Substitutions in a minibinder against a bacterial MaoC-like domain-containing protein

Target, a bacterial MaoC-like domain-containing protein: MTAAVNNARFATIAVGDSLPEREFDCDNVQLMLYNAALWNGHRIHFDEPYTKNVEGYPGLVLAGPMLGDWLHQCAEEWLADDGRIISIDYSNRVAAYVGDILTSGGTVTAVHPDKQELEIDIFIKNKEGAVVAPGTMVVRFGESW

Starting minibinder: MSSRERRLFEMRLRLIIGQYLAFLRVLRENGGIDPATGNRFHVRAEDVTDEVVAAFKRSPDYEIARYLILVLGF

This is the structural model for those sequences.
């Protein structure tokens, strides 16, 4: 029953299909706590006077792994109970800051029926349309994921 | 909490651990300080084994991760 539903959804997916876009933001407290969990102590993530006056950024810089977490969450919501993320490869290409409203999305670039897997181009972009974090993701559809 | 909520919590926890592992690699490659931009992160579900999860749950970082997931909505 559940397996038949999961298989039926996979069969409807085609190259070029888009993931729903999702917005993200954070404040300085969320940024600090996220980095604490990862042992990321870089001053640009919590020390605003240093970040502005020594490093020259307009505000506290978002951590690359946080962007990766948001890429995962965008795909996780789309997959629901039908699939799971196998891998993600991404980069933090353009700096983003506390207070920015960021938008994630993606496009299916390959369908692999033999493994029930998809390849997806994923991104986070800022309000100016710049891709802050580009990447690729592999997801697998299957029973009881 | 319900079995669905527990399953979602475990999934989100594994996502955080996956980012942690990928970040440690970036730090090692850059001498202990990550660049603000230009990093490449490689996250693999297979690296987040039950043994890794159990070790993470024994660490103080687990309480921070629980707060992130349950209170802050990461």
């Amino acid at each position: 029953m559940t397996a038949a539903v999961n298989n039926a959804r996979f069969a409807t997916i085609a190259v070029g299909d888009s993931l729903p876009e999702r917005e993200f933001d954070c404040d300085n407290v969320q940024l600090m706590l996220y980095n604490a969990a990862l042992w990321n102590g870089h001053r640009i993530h919590f020390d605003e006077p240093y970040t502005k006056n020594v490093e020259g950024y307009p505000g506290l810089v978002l951590a690359g792994p946080m962007l990766g977490d948001w890429l995962h969450q965008c795909a996780e919501e789309w997959l629901a109970d039908d699939g799971r993320i196998i891998s993600i490869d991404y980069s933090n290409r353009v700096a983003a800051y506390v207070g920015d409203i960021l938008t994630s999305g993606g496009t299916v670039t390959a369908v692999h029926p033999d493994k029930q897997e998809l390849e997806i181009d994923i991104f986070i972009k800022n309000k100016e349309g710049a891709v802050v974090a580009p990447g690729t993701m592999v997801v697998r559809f299957g029973e009881s994921w | 909490m319900s079995s669905r909520e527990r399953r979602l919590f475990e999934m989100r926890l594994r996502l955080i651990i996956g980012q942690y592992l990928a970040f440690l690699r970036v730090l090692r490659e850059n001498g202990g300080i990550d660049p603000a931009t230009g990093n490449r992160f490689h996250v693999r579900a297979e690296d987040v084994t039950d043994e890794v999860v159990a070790a993470f749950k024994r660490s103080p970082d687990y309480e921070i991760a629980r707060y992130l997931i349950l209170v802050l909505g990461f």

Nothing was measured in a laboratory: every structure and every effect described here was a computed prediction.

1. The first mutant changed phenylalanine 41 to tyrosine in the binder's strand, and predicted affinity stayed about the same. Phe41 lay against target Gly64, Pro65, Tyr90 and Asn92, and its backbone was hydrogen-bonded to that of Tyr90. Tyrosine kept all of this except the contact with Asn92. The site appeared to accept an extra hydroxyl on the ring without rewarding it, so the starting design remained the best so far.

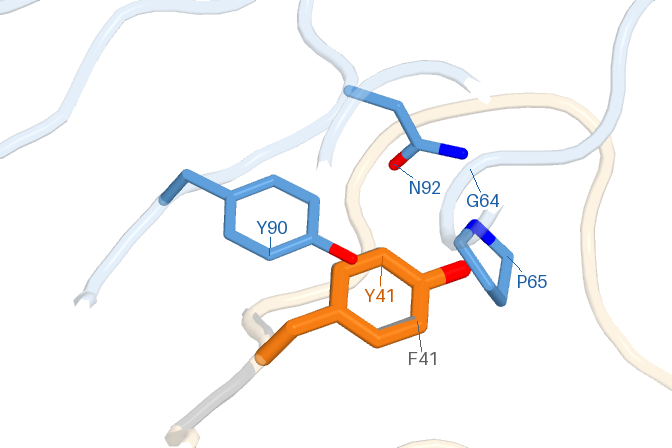
Phenylalanine 41 to tyrosine, with the old side chain in gray, the new one in orange, and target Gly64, Pro65, Tyr90 and Asn92 in blue. Throughout, dashed lines are the polar contacts of just the one model drawn; some don't hold up in repeat predictions, and the text doesn't count them.

2. Methionine 11 to tyrosine, in the binder's first helix, was combined with phenylalanine 41 to leucine, and the mutant was predicted to bind worse. Tyr11 kept methionine's contact with target Glu76, reached Arg84 and Trp145, and hydrogen-bonded to the backbone of Ile85. Leu41 held on to target Tyr90 but lost Gly64, Pro65 and Asn92. A flat ring can cover a glycine and proline surface more fully than leucine, so its removal may have outweighed the gains, although neither substitution was tested alone. Both were dropped.

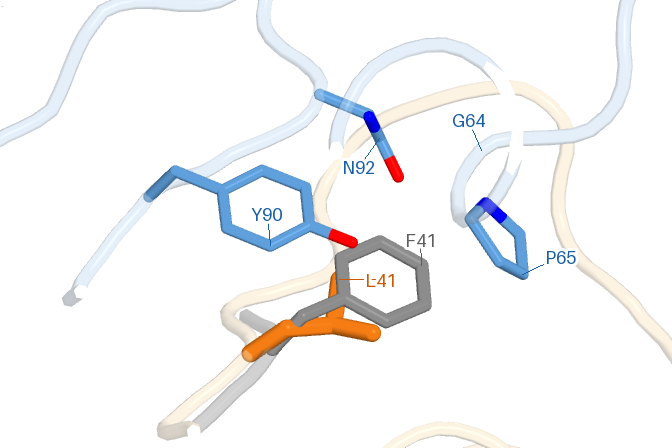
Phenylalanine 41 to leucine, beside target Gly64, Pro65, Tyr90 and Asn92.

3. Changing methionine 11 to asparagine left the modelled interface about as good as before. The shorter, polar side chain gave up target Glu76 and rested against Trp145 instead. That such different residues served equally well suggested that little depended on the methionine, which nevertheless stayed in place.

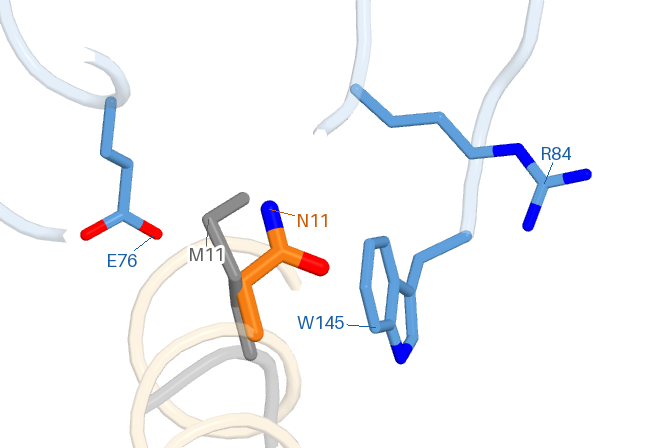
Methionine 11 to asparagine, with target Glu76, Arg84 and Trp145.

4. With arginine 12 to serine in the first helix and phenylalanine 41 to asparagine in the strand, predicted affinity fell. Arg12 had leaned on target Gln73 and formed a salt bridge with Glu76, whereas serine only grazed Glu76. Asn41 made hydrogen bonds to target Tyr90 and Asn92 but did not reach Gly64 or Pro65, and several nearby bonds from the binder backbone to Asn92 disappeared. The result again fitted a need for a ring at position 41, though the serine could also have contributed. The pair was discarded.

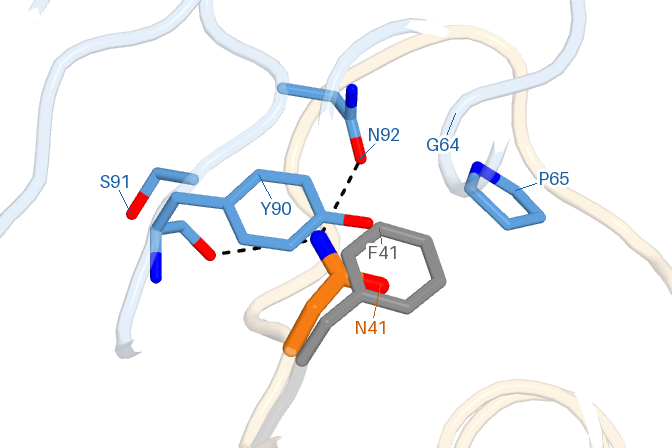
Phenylalanine 41 to asparagine, near target Gly64, Pro65, Tyr90, Ser91 and Asn92.

5. The mutant carrying asparagine 39 to phenylalanine, also in the strand, was expected to be a weaker binder and was set aside. Asn39 had engaged target Asn92 through both backbone and side chain, and phenylalanine preserved only the backbone bonds. The side-chain hydrogen bond had also vanished in mutants 1 and 3 without penalty, so its loss was not a sufficient explanation. A bulky, nonpolar ring may simply have been a poor neighbor for this polar part of the target.

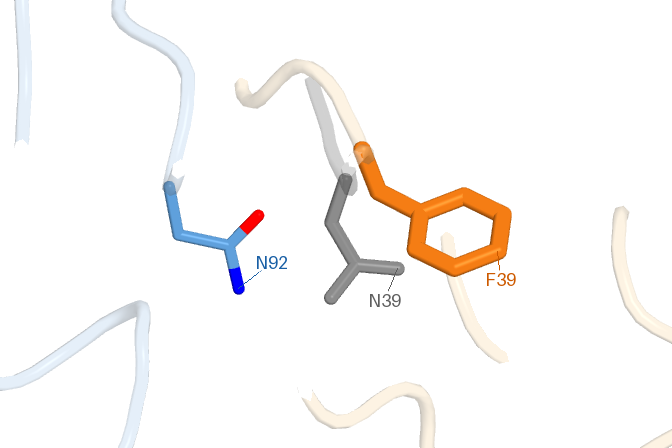
Asparagine 39 to phenylalanine, next to target Asn92.

6. Methionine 11 to histidine made no appreciable difference to predicted binding and was not kept. Histidine retained the contact with target Glu76 and added Trp145, further evidence of a tolerant position. Elsewhere, binder Asn39 lost both its side-chain hydrogen bond and its packing with target Asn92. Since that cost nothing evident here, the trouble in mutant 5 more likely came from the phenylalanine itself.

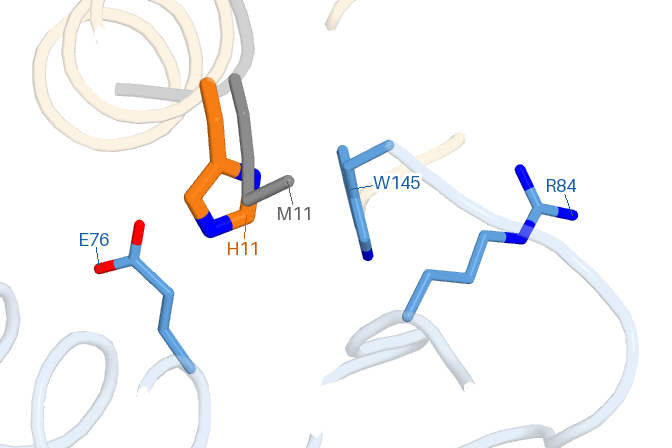
Methionine 11 to histidine, with target Glu76, Arg84 and Trp145.

7. Glutamine 19 to leucine, in the first helix, was predicted to bind better. Gln19 had sat among target Pro65, Gly68, Asp69 and Tyr90, hydrogen-bonding to His72 and Tyr90. Leucine occupied the same site without either bond. A buried amide must shed its water, and the bonds it makes do not always repay that cost, so a hydrocarbon side chain probably suited the proline, glycine and aromatic surfaces better. This mutant became the best design so far.

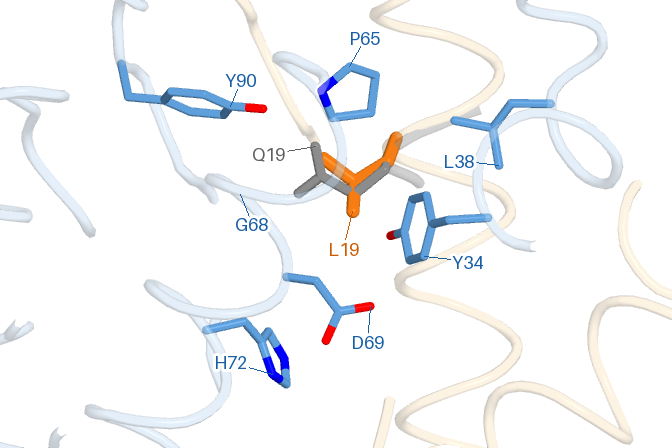
Glutamine 19 to leucine, among target Pro65, Gly68, Asp69, His72 and Tyr90.

8. Phenylalanine 41 to tyrosine was tried again, now alongside Leu19, and predicted affinity held steady. As before, the ring stayed on target Gly64, Pro65 and Tyr90, the backbone bond survived, and the contact with Asn92 was lost. The two aromatic residues seemed interchangeable even with a leucine sharing Pro65 and Tyr90. Phenylalanine was retained.

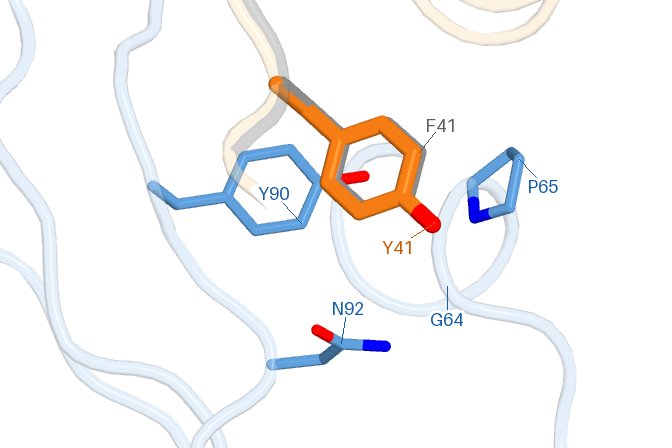
Phenylalanine 41 to tyrosine, beside target Gly64, Pro65, Tyr90 and Asn92.

9. The next mutant changed leucine 15 to arginine, one helical turn from Leu19, and the modelled interface improved. Leucine had touched target Asp69 and His72. Arginine kept both contacts and added salt bridges to Asp69 and Glu76, while binder Arg12 gave up its own bridge to Glu76. The likely advantage was that arginine's long stem could still pack while its positive tip paired with two acidic residues on the target helix. The best design so far now carried Arg15 and Leu19.

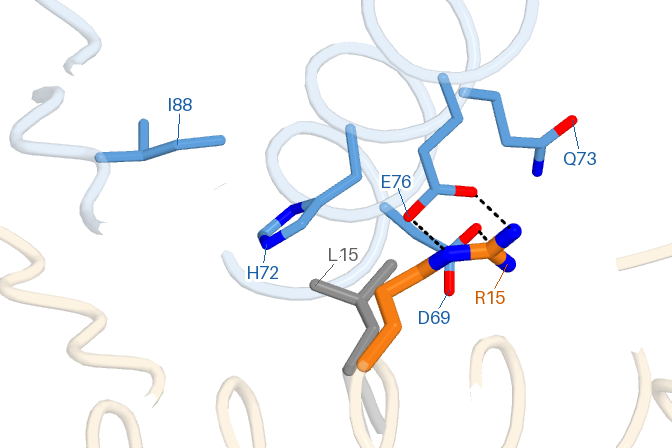
Leucine 15 to arginine, with target Asp69, His72, Gln73, Glu76 and Ile88.

10. Asparagine 39 to glutamine, together with phenylalanine 74 to methionine at the binder's C terminus, was predicted to bind about as well as the best design so far. Gln39 kept the backbone bonds to target Asn92 but no longer packed against it. Met74 stayed on target Tyr34 and lost Met66. Unless opposing effects cancelled, neither lost contact mattered much, and an amide appeared more acceptable at position 39 than a ring had been. Neither substitution was carried forward.

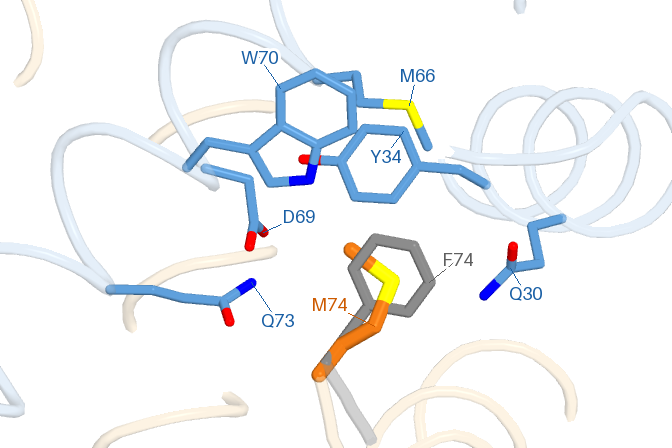
Phenylalanine 74 to methionine, near target Gln30, Tyr34, Met66 and Trp70.

11. Threonine 37 to valine, in the loop before the binder's strand, left predicted affinity essentially unchanged. Both residues rested on target Arg93, Val94 and Ala95. Valine has nearly the shape of threonine, with a methyl in place of the hydroxyl, which suggested that this contact relied more on fit than on polarity. Threonine stayed.

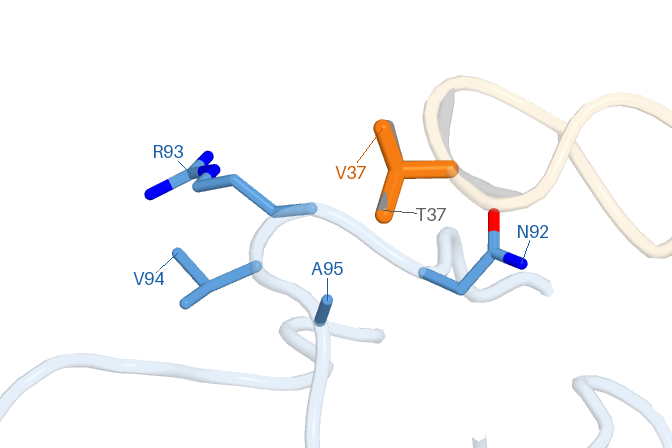
Threonine 37 to valine, against target Asn92, Arg93, Val94 and Ala95.

12. Aspartate 61 to phenylalanine, in the third helix, was expected to give neither a stronger nor a weaker binder. Aspartate had contacted target Ala37 and Trp39 and accepted a hydrogen bond from the tryptophan. Phenylalanine touched the same residues but could not make the bond, and binder Phe23 lost its contact with target Leu38. Added nonpolar surface may have roughly offset those losses. The substitution was not adopted.

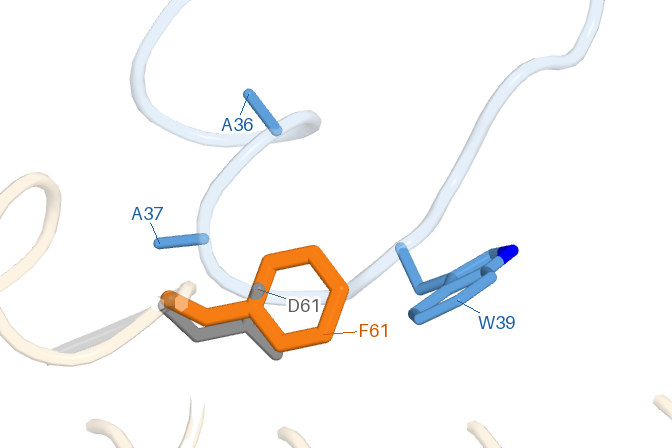
Aspartate 61 to phenylalanine, with target Ala36, Ala37 and Trp39.

13. Two strand substitutions, arginine 40 to aspartate and histidine 42 to arginine, had little net effect on predicted binding. Arg40 had only brushed target Tyr90 and Ser91, whereas Asp40 hydrogen-bonded to Ser91. Binder His42 had bonded to target Asp89, but Arg42 hardly reached it and formed no salt bridge despite the opposite charges. One hydrogen bond was apparently traded for another, and the best design so far stood.

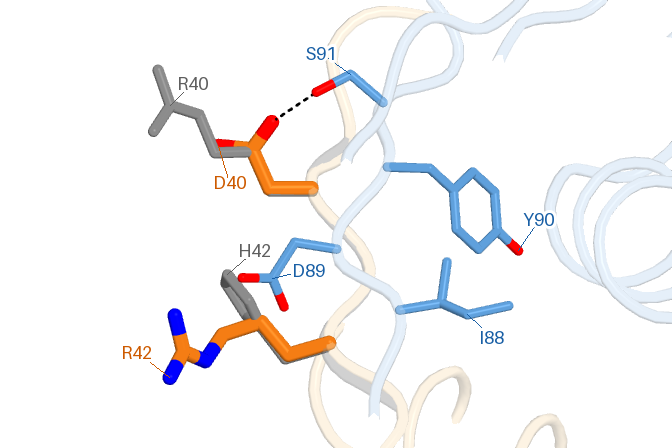
Arginine 40 to aspartate and histidine 42 to arginine, along target Ile88, Asp89, Tyr90 and Ser91.

14. After isoleucine 33 to valine, in the loop leading to the strand, the modelled interface neither improved nor deteriorated. Isoleucine had packed against the target's His42, which valine, one carbon smaller, scarcely touched. This contact therefore seemed to contribute little. Isoleucine was kept.

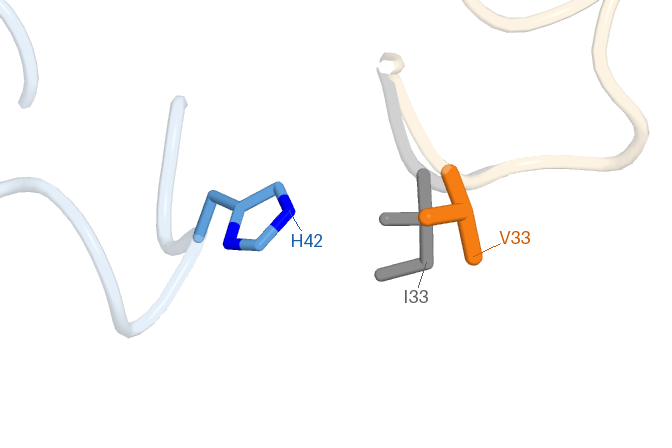
Isoleucine 33 to valine, beside the target's His42.

15. Leucine 68 to valine, in the third helix, gave much the same predicted affinity. The smaller side chain still met target Leu33 and Tyr34, and binder Leu72 gained a contact with Leu33, perhaps making up for the lost bulk. In the strand, binder Arg44 lost its salt bridge to target Asp89 at no evident cost. The hydrophobic patch appeared to accept either aliphatic residue, and leucine remained.

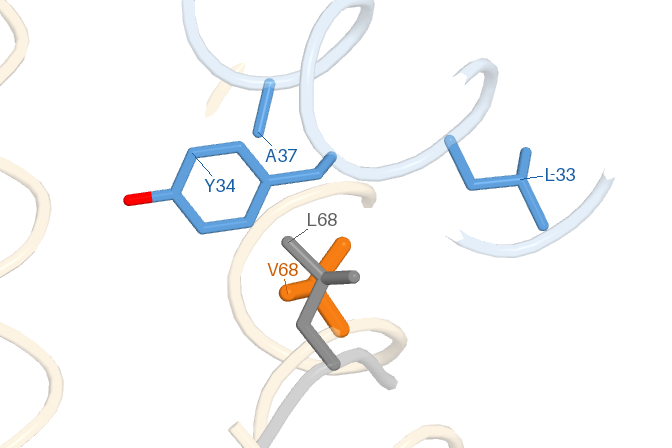
Leucine 68 to valine, with target Leu33, Tyr34 and Ala37.

16. Threonine 37 to isoleucine was paired with phenylalanine 41 to tyrosine, and the mutant was predicted to bind far worse. Thr37 had rested on target Arg93, Val94 and Ala95, and Phe41 on Gly64, Pro65 and Tyr90. The mutant could not be placed reliably on the target, so no new contacts were available to explain the result. Tyr41 had twice been harmless in earlier designs, which cast suspicion on the extra bulk of isoleucine or on the combination, but Ile37 was never tested alone. Both substitutions were rejected.

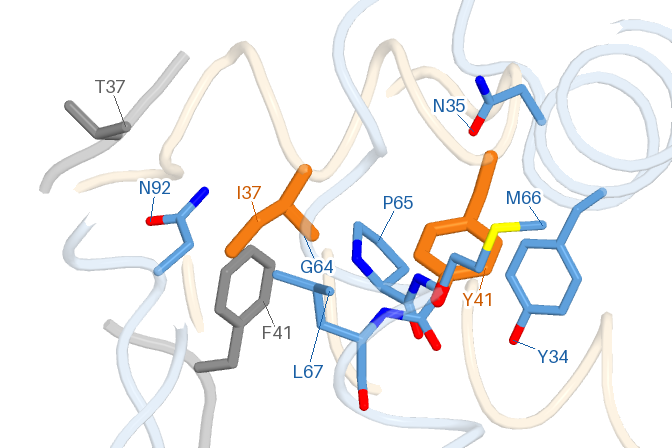
Threonine 37 to isoleucine and phenylalanine 41 to tyrosine, laid onto the earlier design's pose, with target residues including Gly64, Pro65, Met66 and Asn92.

17. With aspartate 34 to alanine in the loop before the strand and aspartate 61 to glutamine in the third helix, predicted affinity rose. The backbone of Asp34 had hydrogen-bonded to target His42, with which Ala34 made only glancing contact. Gln61 still packed against target Ala37 and Trp39, but bonded to the backbone of Ala37 in place of the tryptophan. Glutamine can donate a hydrogen bond to a backbone carbonyl, which a charged aspartate cannot. That bond or the removal of two negative charges may have helped, but the credit could not be divided between the substitutions. Both were kept.

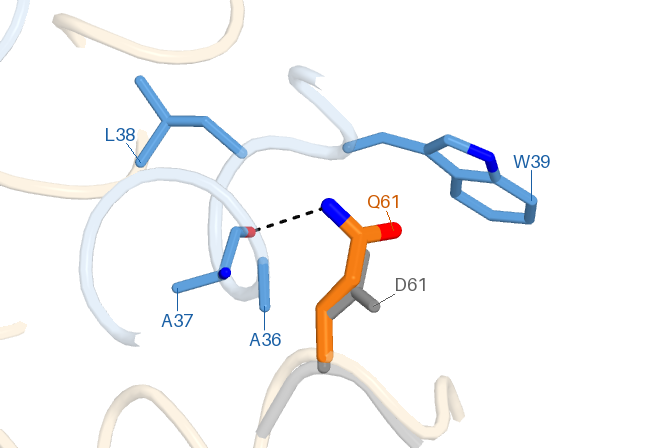
Aspartate 61 to glutamine, with target Ala36, Ala37, Leu38 and Trp39.

Mutant 17 was the best design overall. It differed from the start by leucine 15 to arginine, glutamine 19 to leucine, aspartate 34 to alanine and aspartate 61 to glutamine. Its interface was modelled with confidence, and it was predicted to bind far better than the starting design.

Final minibinder: MSSRERRLFEMRLRRIIGLYLAFLRVLRENGGIAPATGNRFHVRAEDVTDEVVAAFKRSPQYEIARYLILVLGF

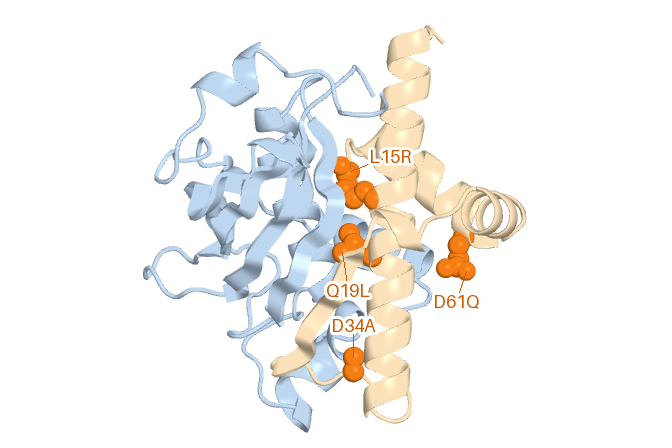
The whole final complex, with the target in pale blue, the binder in pale orange, and the side chains that differ from the start as orange spheres.

The predictions favored a binder that engaged this target in three places. In the first helix, they preferred a nonpolar leucine at position 19, against target Pro65, Gly68 and Tyr90, and a long, positively charged arginine at position 15, within reach of target Asp69 and Glu76. Each gave a predicted gain as a single substitution. Position 11 accepted quite varied side chains.

The binder's strand and its flanking residues paired backbone to backbone with target Ile86, Ile88, Tyr90 and Asn92. Here the predictions favored an aromatic ring at position 41 over target Gly64 and Pro65, an amide at position 39, and a small branched residue, threonine or valine, at position 37.

The third helix covered target Leu33, Tyr34, Ala36 and Ala37 with the largely hydrophobic Ile64, Tyr67 and Leu68. Glutamine at position 61 was favored when accompanied by alanine at position 34.

The predictions argued against phenylalanine at position 39 and, most strongly, against Ile37 combined with Tyr41. Less certainly, because the evidence came from double mutants, they also argued against giving up the ring at position 41.